# Designing an antibody against a DUF3509 protein

The target is a DUF3509 domain-containing protein from Pseudomonadaceae, possibly just one domain of it. The site is a mostly helical surface that mixes hydrophobic and charged side chains.

Target sequence: MTLTPDDIARLFELYLPDHACGVTRQEDGAFTLQFTHRSRHDVLTVPGLAASQLASAGLIKRLSLGLAEEFAAAARSHLAFRLA

The binder is an antibody Fv, comprising the variable domains of a heavy chain (HC) and a light chain (LC).

Starting design: VH: QVQLVQSGAEVKKPGASVKVSCKASGYTFTNYSMHWVRQAPGQGLEWIGYIDNKLNFIYYNQKFKNRVTMTRDTSTSTAYMELSRLRSEDTAVYYCARSDLRISRLNDGLDIWGQGTTLTVSS VL: DIQMTQSPSSLSASVGDRVTITCKASQSLSFSGYNFLNWYQQKPGKAPKLLIYAASTLQSGVPSRFSGSGSGTDFTLTISPVQAEDFATYYCQQSYDDQSTFGAGTKLELK

Numbering is sequential along each chain. Binder residues carry HC or LC, and residues without either belong to the target. The structures and outcomes here are computed rather than measured, so read every binding effect as a prediction.

## Design 1

Problem: Would K to Y at HC position 54, with L to A at HC position 101, be a step backward from the starting design?

Solution: Yes, predicted binding worsens. HC K54 in CDR-H2 and HC L101 in CDR-H3 both originally rest against target L14. The variant cannot be placed reliably on the target, so its contacts are unknown. Alanine may be too short to cover L14, or tyrosine may fit poorly. The starting design stays.

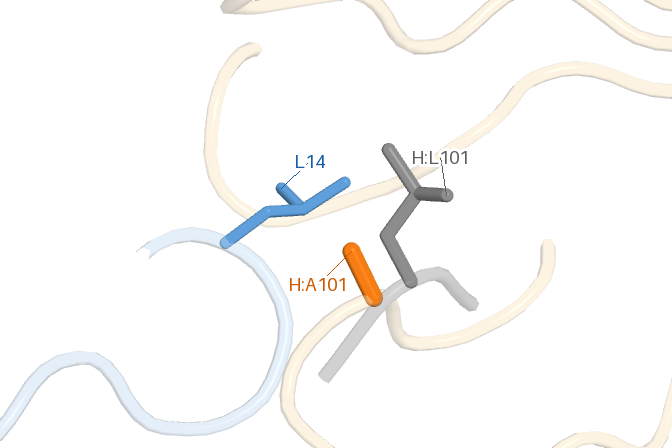
L to A at HC position 101 beside target L14, with the old side chain gray, the new one orange and the target blue. Here and below, any dashes link polar atoms that lie close in one sampled model; only those that persist from model to model count as bonds in the text.

## Design 2

Problem: Should we worry that F to I at HC position 57, with F to Y at LC position 31, might wreck binding?

Solution: No, the pair is predicted to enhance it. In CDR-H2, HC F57 touches target D7 and L11, whereas isoleucine touches only L11. In CDR-L1, the new tyrosine keeps target R62 but gives up L63. HC K54 also leaves L14. These losses do not explain the gain, though compact isoleucine may suit the surface around L11. Both changes carry forward.

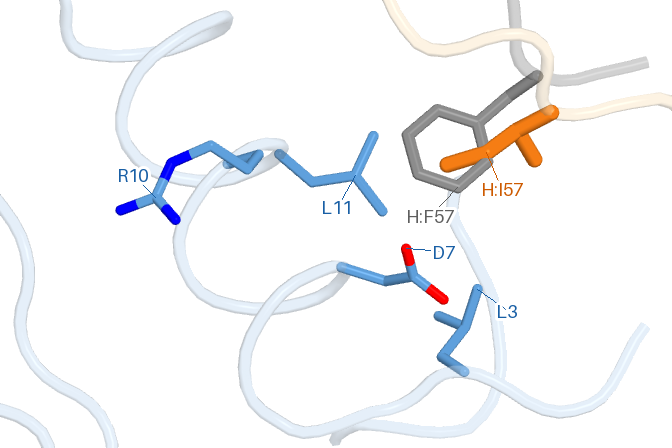
F to I at HC position 57, near target L3, D7, R10 and L11.

## Design 3

Problem: Suppose Y to H at LC position 31 and Y to R at LC position 96 were present. Would this be a poorer binder than the best design so far?

Solution: Yes, a far poorer one is predicted. LC Y96 in CDR-L3 lies against target R62 and hydrogen-bonds to it through both backbone and side chain. Arginine replaces all this with a positive charge beside another, which probably causes repulsion. Histidine keeps LC position 31 against R62 and adds a hydrogen bond to its backbone, but the binder shifts and HC L106 loses target L65. Neither change is kept.

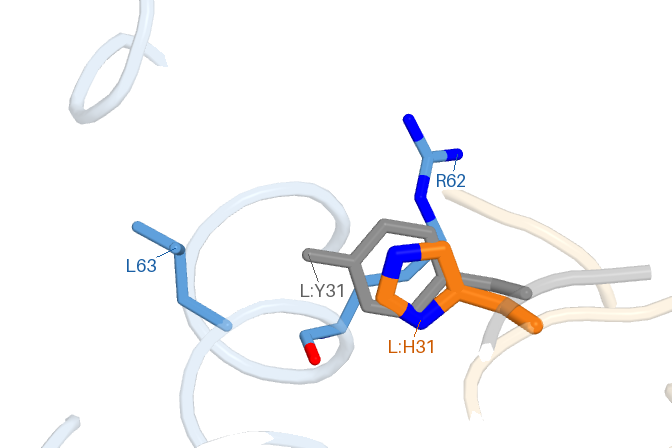
Y to H at LC position 31, near target R62 and L63.

## Design 4

Problem: Does the variant with Y to K at LC position 34 bind less or more avidly than the best design so far?

Solution: About equally avidly, by prediction. LC Y34 in CDR-L1 leans on target L65, while lysine finds no lasting partner. That contact seems dispensable, perhaps because other binder residues also cover L65. Tyrosine stays.

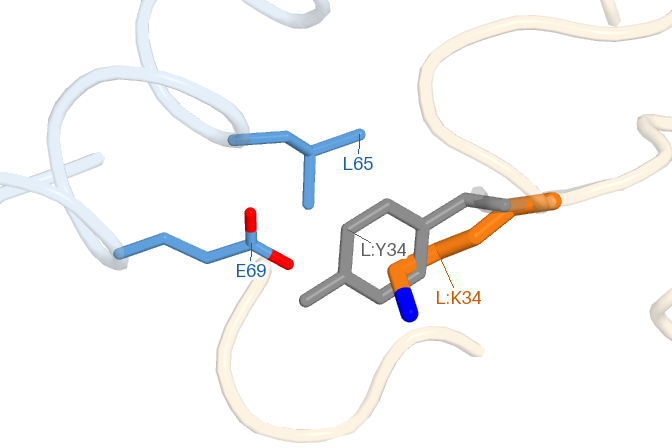
Y to K at LC position 34, near target L65 and E69.

## Design 5

Problem: How does predicted affinity respond to Y to W at LC position 96, with D to E at LC position 97?

Solution: It holds roughly steady. Tryptophan loses tyrosine's side-chain hydrogen bond to target R62 but preserves the packing and the backbone bond, suggesting that the hydroxyl is not essential. LC D97 only grazes R62, and glutamate makes no stable contact. LC D98 gains contact with target A57. Neither change is kept.

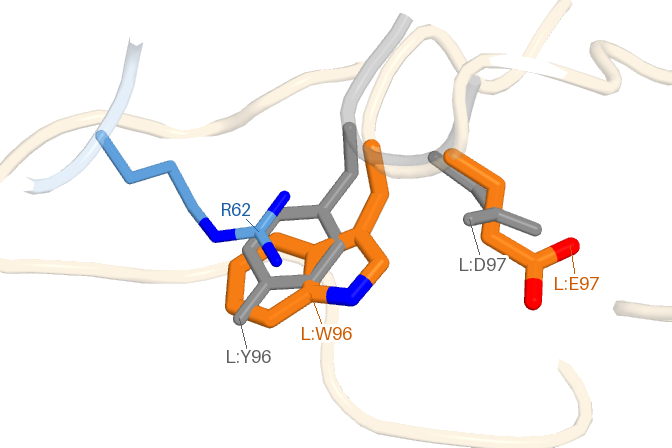
Y to W at LC position 96 and D to E at LC position 97, near target R62.

## Design 6

Problem: Is complex formation favored or disfavored by Y to W at LC position 31?

Solution: Neither; predicted binding is essentially unaffected. Both rings lie against target R62, and the larger tryptophan also reaches G66. The extra surface brings no evident benefit, so tyrosine stays.

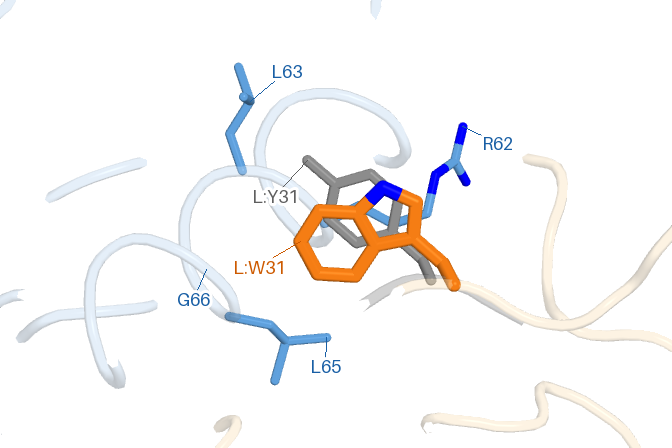
Y to W at LC position 31, near target R62, L63, L65 and G66.

## Design 7

Problem: Would I to L at HC position 57, with Y to F at LC position 31, be a step backward?

Solution: Yes, modeled binding worsens. Leucine keeps isoleucine's contact with target L11 and adds M1 and L3, while either ring at LC position 31 meets R62. The contacts do not explain the decline, a reminder that touching more residues need not mean fitting better. Both changes are dropped.

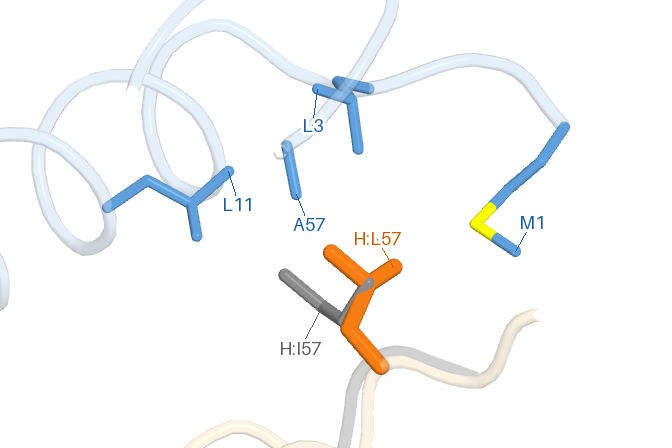
I to L at HC position 57, near target M1, L3, L11 and A57.

## Design 8

Problem: Is there reason to fear that R to V at HC position 102, with Y to Q at LC position 96, might harm binding?

Solution: Yes, binding is predicted to worsen. In CDR-H3, valine reaches target P17, where arginine has no settled contact. HC I103 gains a backbone hydrogen bond with Y15 but loses S64, and HC L106 leaves L65. Glutamine still touches target R62 but makes neither of tyrosine's hydrogen bonds. The losses may outweigh the gains, though the two changes cannot be judged separately. Neither is kept.

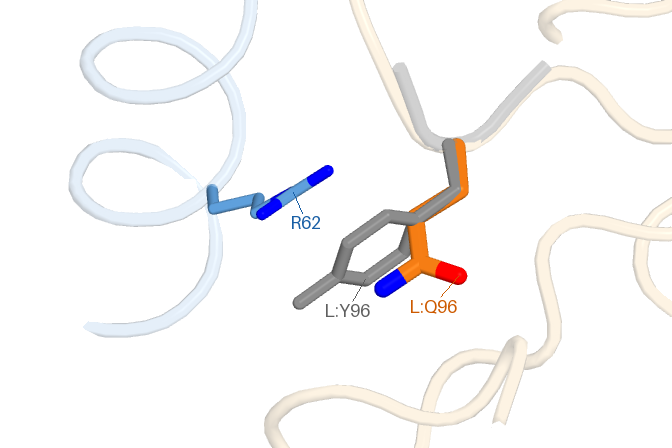
Y to Q at LC position 96, beside target R62.

## Design 9

Problem: Suppose we make I to D changes at both HC position 57 and HC position 103. Would the binder become a poorer one?

Solution: Yes, far poorer by prediction. HC I57 covers target L11, and HC I103 nestles among Y15, K61, S64 and L65. No dependable arrangement of the complex emerges with the aspartates. A likely reason is the cost of stripping water from charged groups to set them against largely hydrophobic surfaces. Both isoleucines stay.

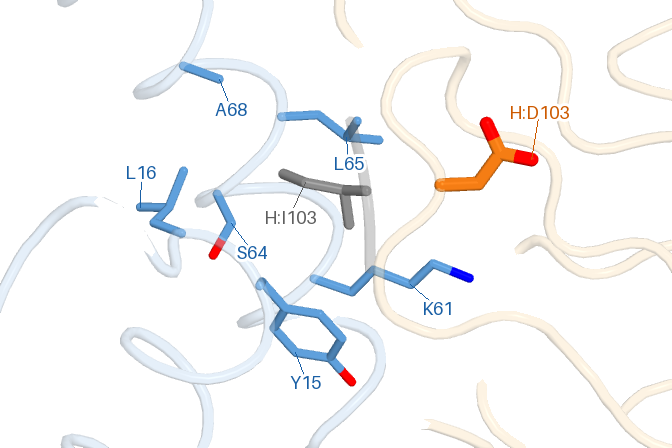
I to D at HC position 103, overlaid on the earlier design's pose, near target Y15, L16, K61, S64, L65 and A68.

## Design 10

Problem: With I to L at HC position 57 and Y to K at LC position 34, does the variant bind less or more avidly?

Solution: Less avidly, according to the prediction. Leucine again extends from target L11 to M1 and L3, while lysine trades tyrosine's packing against L65 for a faint brush with L65 and E69. Since the lysine alone makes little difference in design 4, leucine is the likelier cause, in agreement with design 7. Where the side chain branches may matter here. Neither change is kept.

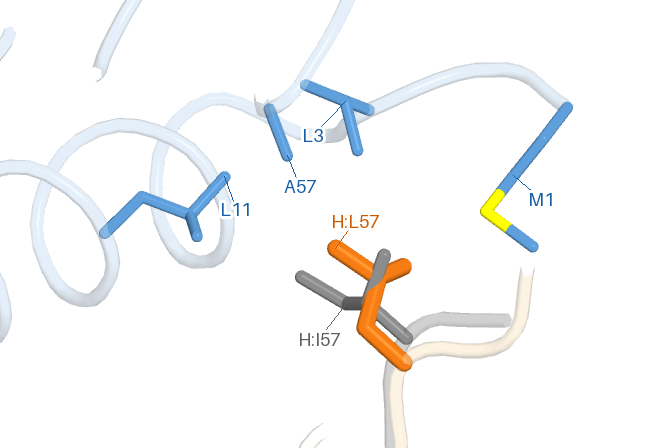
I to L at HC position 57, with target M1, L3, L11 and A57.

## Design 11

Problem: What happens to predicted affinity with L to G at HC position 106?

Solution: It rises. This CDR-H3 leucine touches target L65, and glycine has no regular contact, so the explanation probably lies elsewhere. HC K54 regains target L14, HC R102 meets P17, and HC I103 forms a backbone-to-backbone hydrogen bond with Y15 while losing S64. Glycine allows backbone angles that other residues resist, which may let the loop settle more comfortably. This becomes the best design so far.

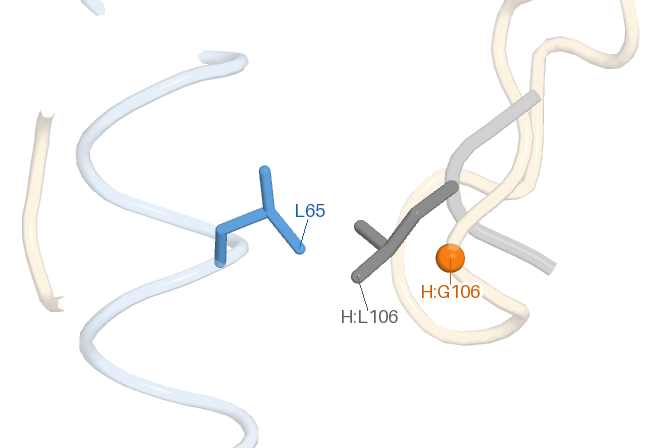
L to G at HC position 106, beside target L65.

## Design 12

Problem: Do D to I at HC position 52 and Y to L at LC position 31 together favor or disfavor complex formation?

Solution: They are predicted to favor it. HC D52 in CDR-H2 skims target L11 and L14, and isoleucine extends that light contact to Y15 and A57. Leucine, like tyrosine, rests on R62.

Elsewhere, HC I57 gains target L3, HC Y59 gains S56 and HC L101 gains Y15, while HC I103 loses K61 and HC S104 loses its hydrogen bonds to Y15. Removing a charge beside the target's leucines plausibly helps, but the credit belongs to the pair. Both changes carry forward.

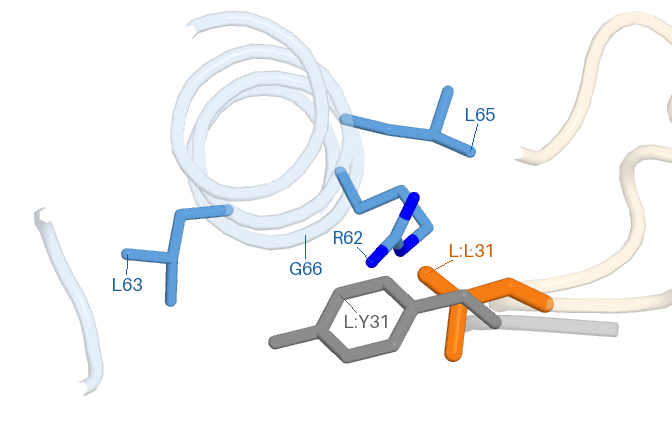
Y to L at LC position 31, near target R62, L63, L65 and G66.

## Design 13

Problem: Would S to A at HC position 33, with L to Y at LC position 31, set this binder back?

Solution: No, the prediction is more like standing still. Neither serine nor alanine at this CDR-H1 position engages the target consistently. Tyrosine preserves leucine's contact with R62, which LC F36 now also touches. This hints that HC I52 matters more than LC L31 in design 12. Neither change is kept.

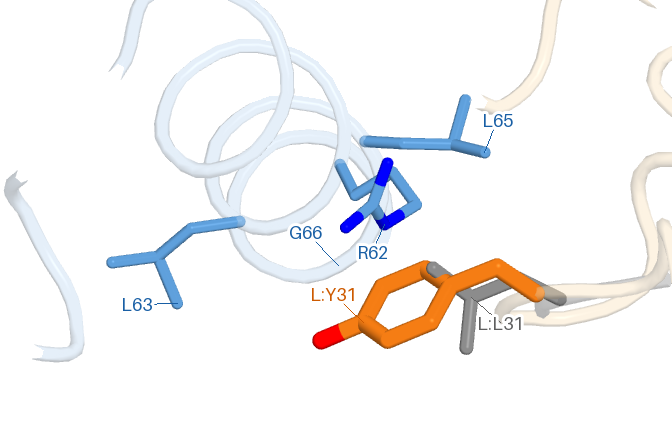
L to Y at LC position 31, near target R62, L63, L65 and G66.

## Design 14

Problem: Should we worry about Y to V at HC position 59, combined with R to F at HC position 102?

Solution: Yes, binding is predicted to worsen greatly. HC Y59 in CDR-H2 lies against target S56 and A57 and hydrogen-bonds to the A57 backbone. Valine, short and lacking a hydroxyl, scarcely reaches A57 and G58. Phenylalanine loses arginine's contact with P17.

HC K54, LC S32 and LC F36 also lose target L14, L65 and K61, respectively. A new hydrogen bond from HC Y50 to the G58 backbone and contact between LC F36 and R62 apparently cannot compensate. Both changes are dropped.

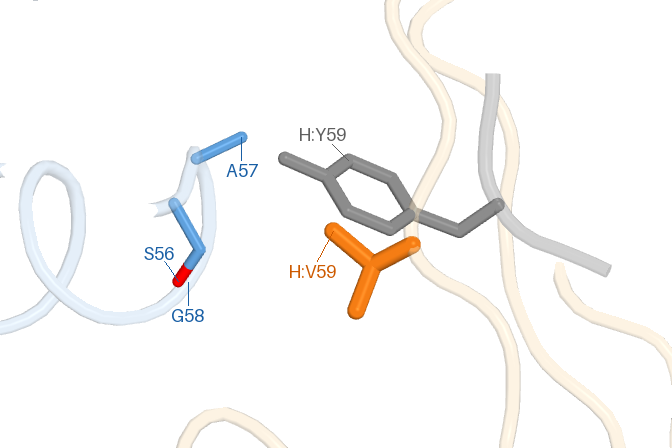
Y to V at HC position 59, near target S56, A57 and G58.

## Design 15

Problem: Suppose L to F at LC position 31 and Y to D at LC position 96 were present. Would this be a poorer binder?

Solution: No, it is predicted to be about as good as before. Phenylalanine takes over leucine's contact with target R62. Aspartate exchanges tyrosine's packing and backbone hydrogen bond for a salt bridge to the same arginine, so charge attraction may make up for the missing ring. The best design so far is unchanged.

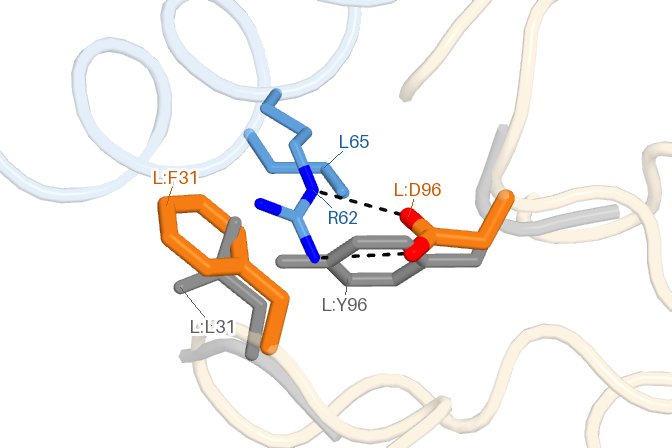
L to F at LC position 31 and Y to D at LC position 96, near target R62 and L65.

## Design 16

Problem: Is the target bound less or more avidly after I to E at HC position 52 and D to Y at HC position 108?

Solution: Far less avidly, the prediction says. HC D108 in CDR-H3 forms a salt bridge with target K61, and tyrosine retains only the packing. Glutamate presses against L14, placing a charge by the hydrophobic patch that isoleucine lightly touches. HC K54 and HC L55 both lose L14, and HC I57 loses L3. Either change could plausibly do harm, and neither is kept.

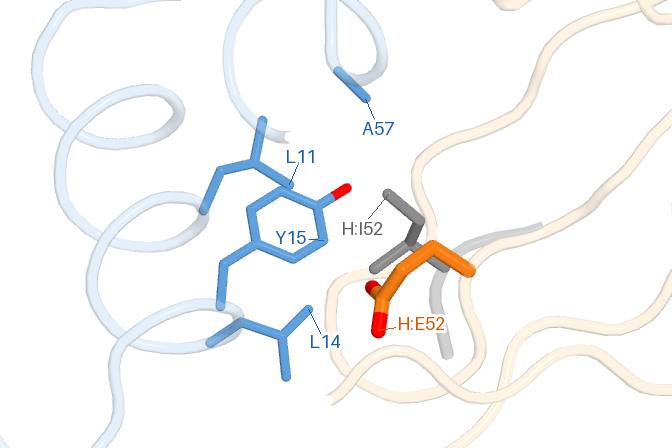
I to E at HC position 52, near target L11, L14, Y15 and A57.

## Design 17

Problem: How does predicted affinity move with L to W at LC position 31 and D to Y at LC position 98?

Solution: It falls sharply. LC D98 in CDR-L3 hydrogen-bonds to target S56 and the backbone of G58, whereas tyrosine finds no lasting hold. Tryptophan keeps leucine's contact with R62, and LC F36 joins it there, but HC L101, HC I103 and LC S32 lose target L14, L16 and L65, respectively. Because tryptophan is tolerated in design 6, albeit in an earlier background, losing the aspartate is the likelier cause. Neither change is kept.

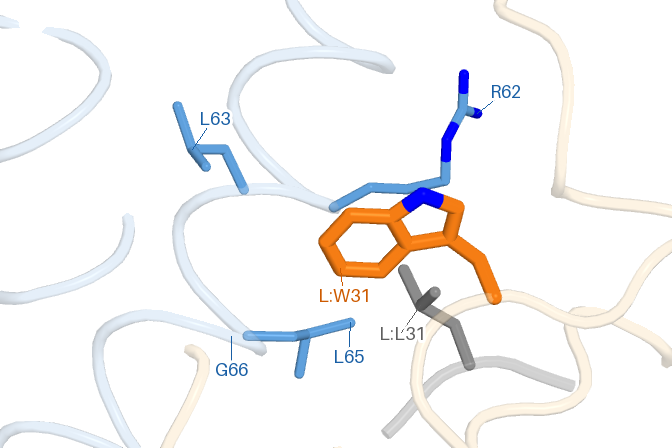
L to W at LC position 31, near target R62, L63, L65 and G66.

## The overall best design

Design 12 is the best overall, with predicted binding far better than the start and a confidently modeled interface. It carries D to I at HC position 52, F to I at HC position 57, L to G at HC position 106 and F to L at LC position 31.

Final design: VH: QVQLVQSGAEVKKPGASVKVSCKASGYTFTNYSMHWVRQAPGQGLEWIGYIINKLNIIYYNQKFKNRVTMTRDTSTSTAYMELSRLRSEDTAVYYCARSDLRISRGNDGLDIWGQGTTLTVSS VL: DIQMTQSPSSLSASVGDRVTITCKASQSLSLSGYNFLNWYQQKPGKAPKLLIYAASTLQSGVPSRFSGSGSGTDFTLTISPVQAEDFATYYCQQSYDDQSTFGAGTKLELK

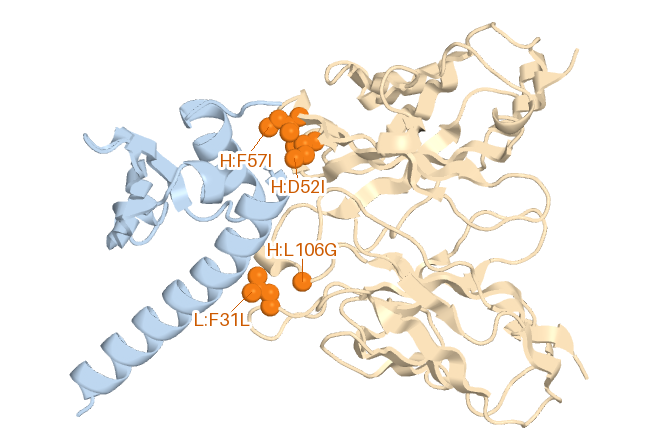
The whole final complex, with the target pale blue, the binder pale orange and side chains that differ from the start as orange spheres.

## What this target wants from a binder

The predictions favor hydrophobic cover over target L11, L14 and Y15, supplied by HC L55, HC I57, HC L101 and HC I103, with HC I52 at the edge. Shape seems to count too, with isoleucine preferred to leucine at HC position 57. Glycine is favored over leucine at HC position 106, probably for its effect on the loop.

Around target S56 to R62, the favored design offers polar partners: HC Y59 for the A57 backbone, LC D98 for S56 and G58, and HC D108 for K61. LC position 96 can meet R62 with either an aromatic ring or an aspartate. LC position 31 accepts leucine or a large aromatic side chain, and LC position 34 tolerates lysine.

The predictions disfavor designs that put acidic side chains against the hydrophobic patch, bring a positive charge beside R62, shorten HC Y59 or HC L101, or replace HC D108 or LC D98 with tyrosine. These warnings come from paired changes, so each residue's share remains an inference.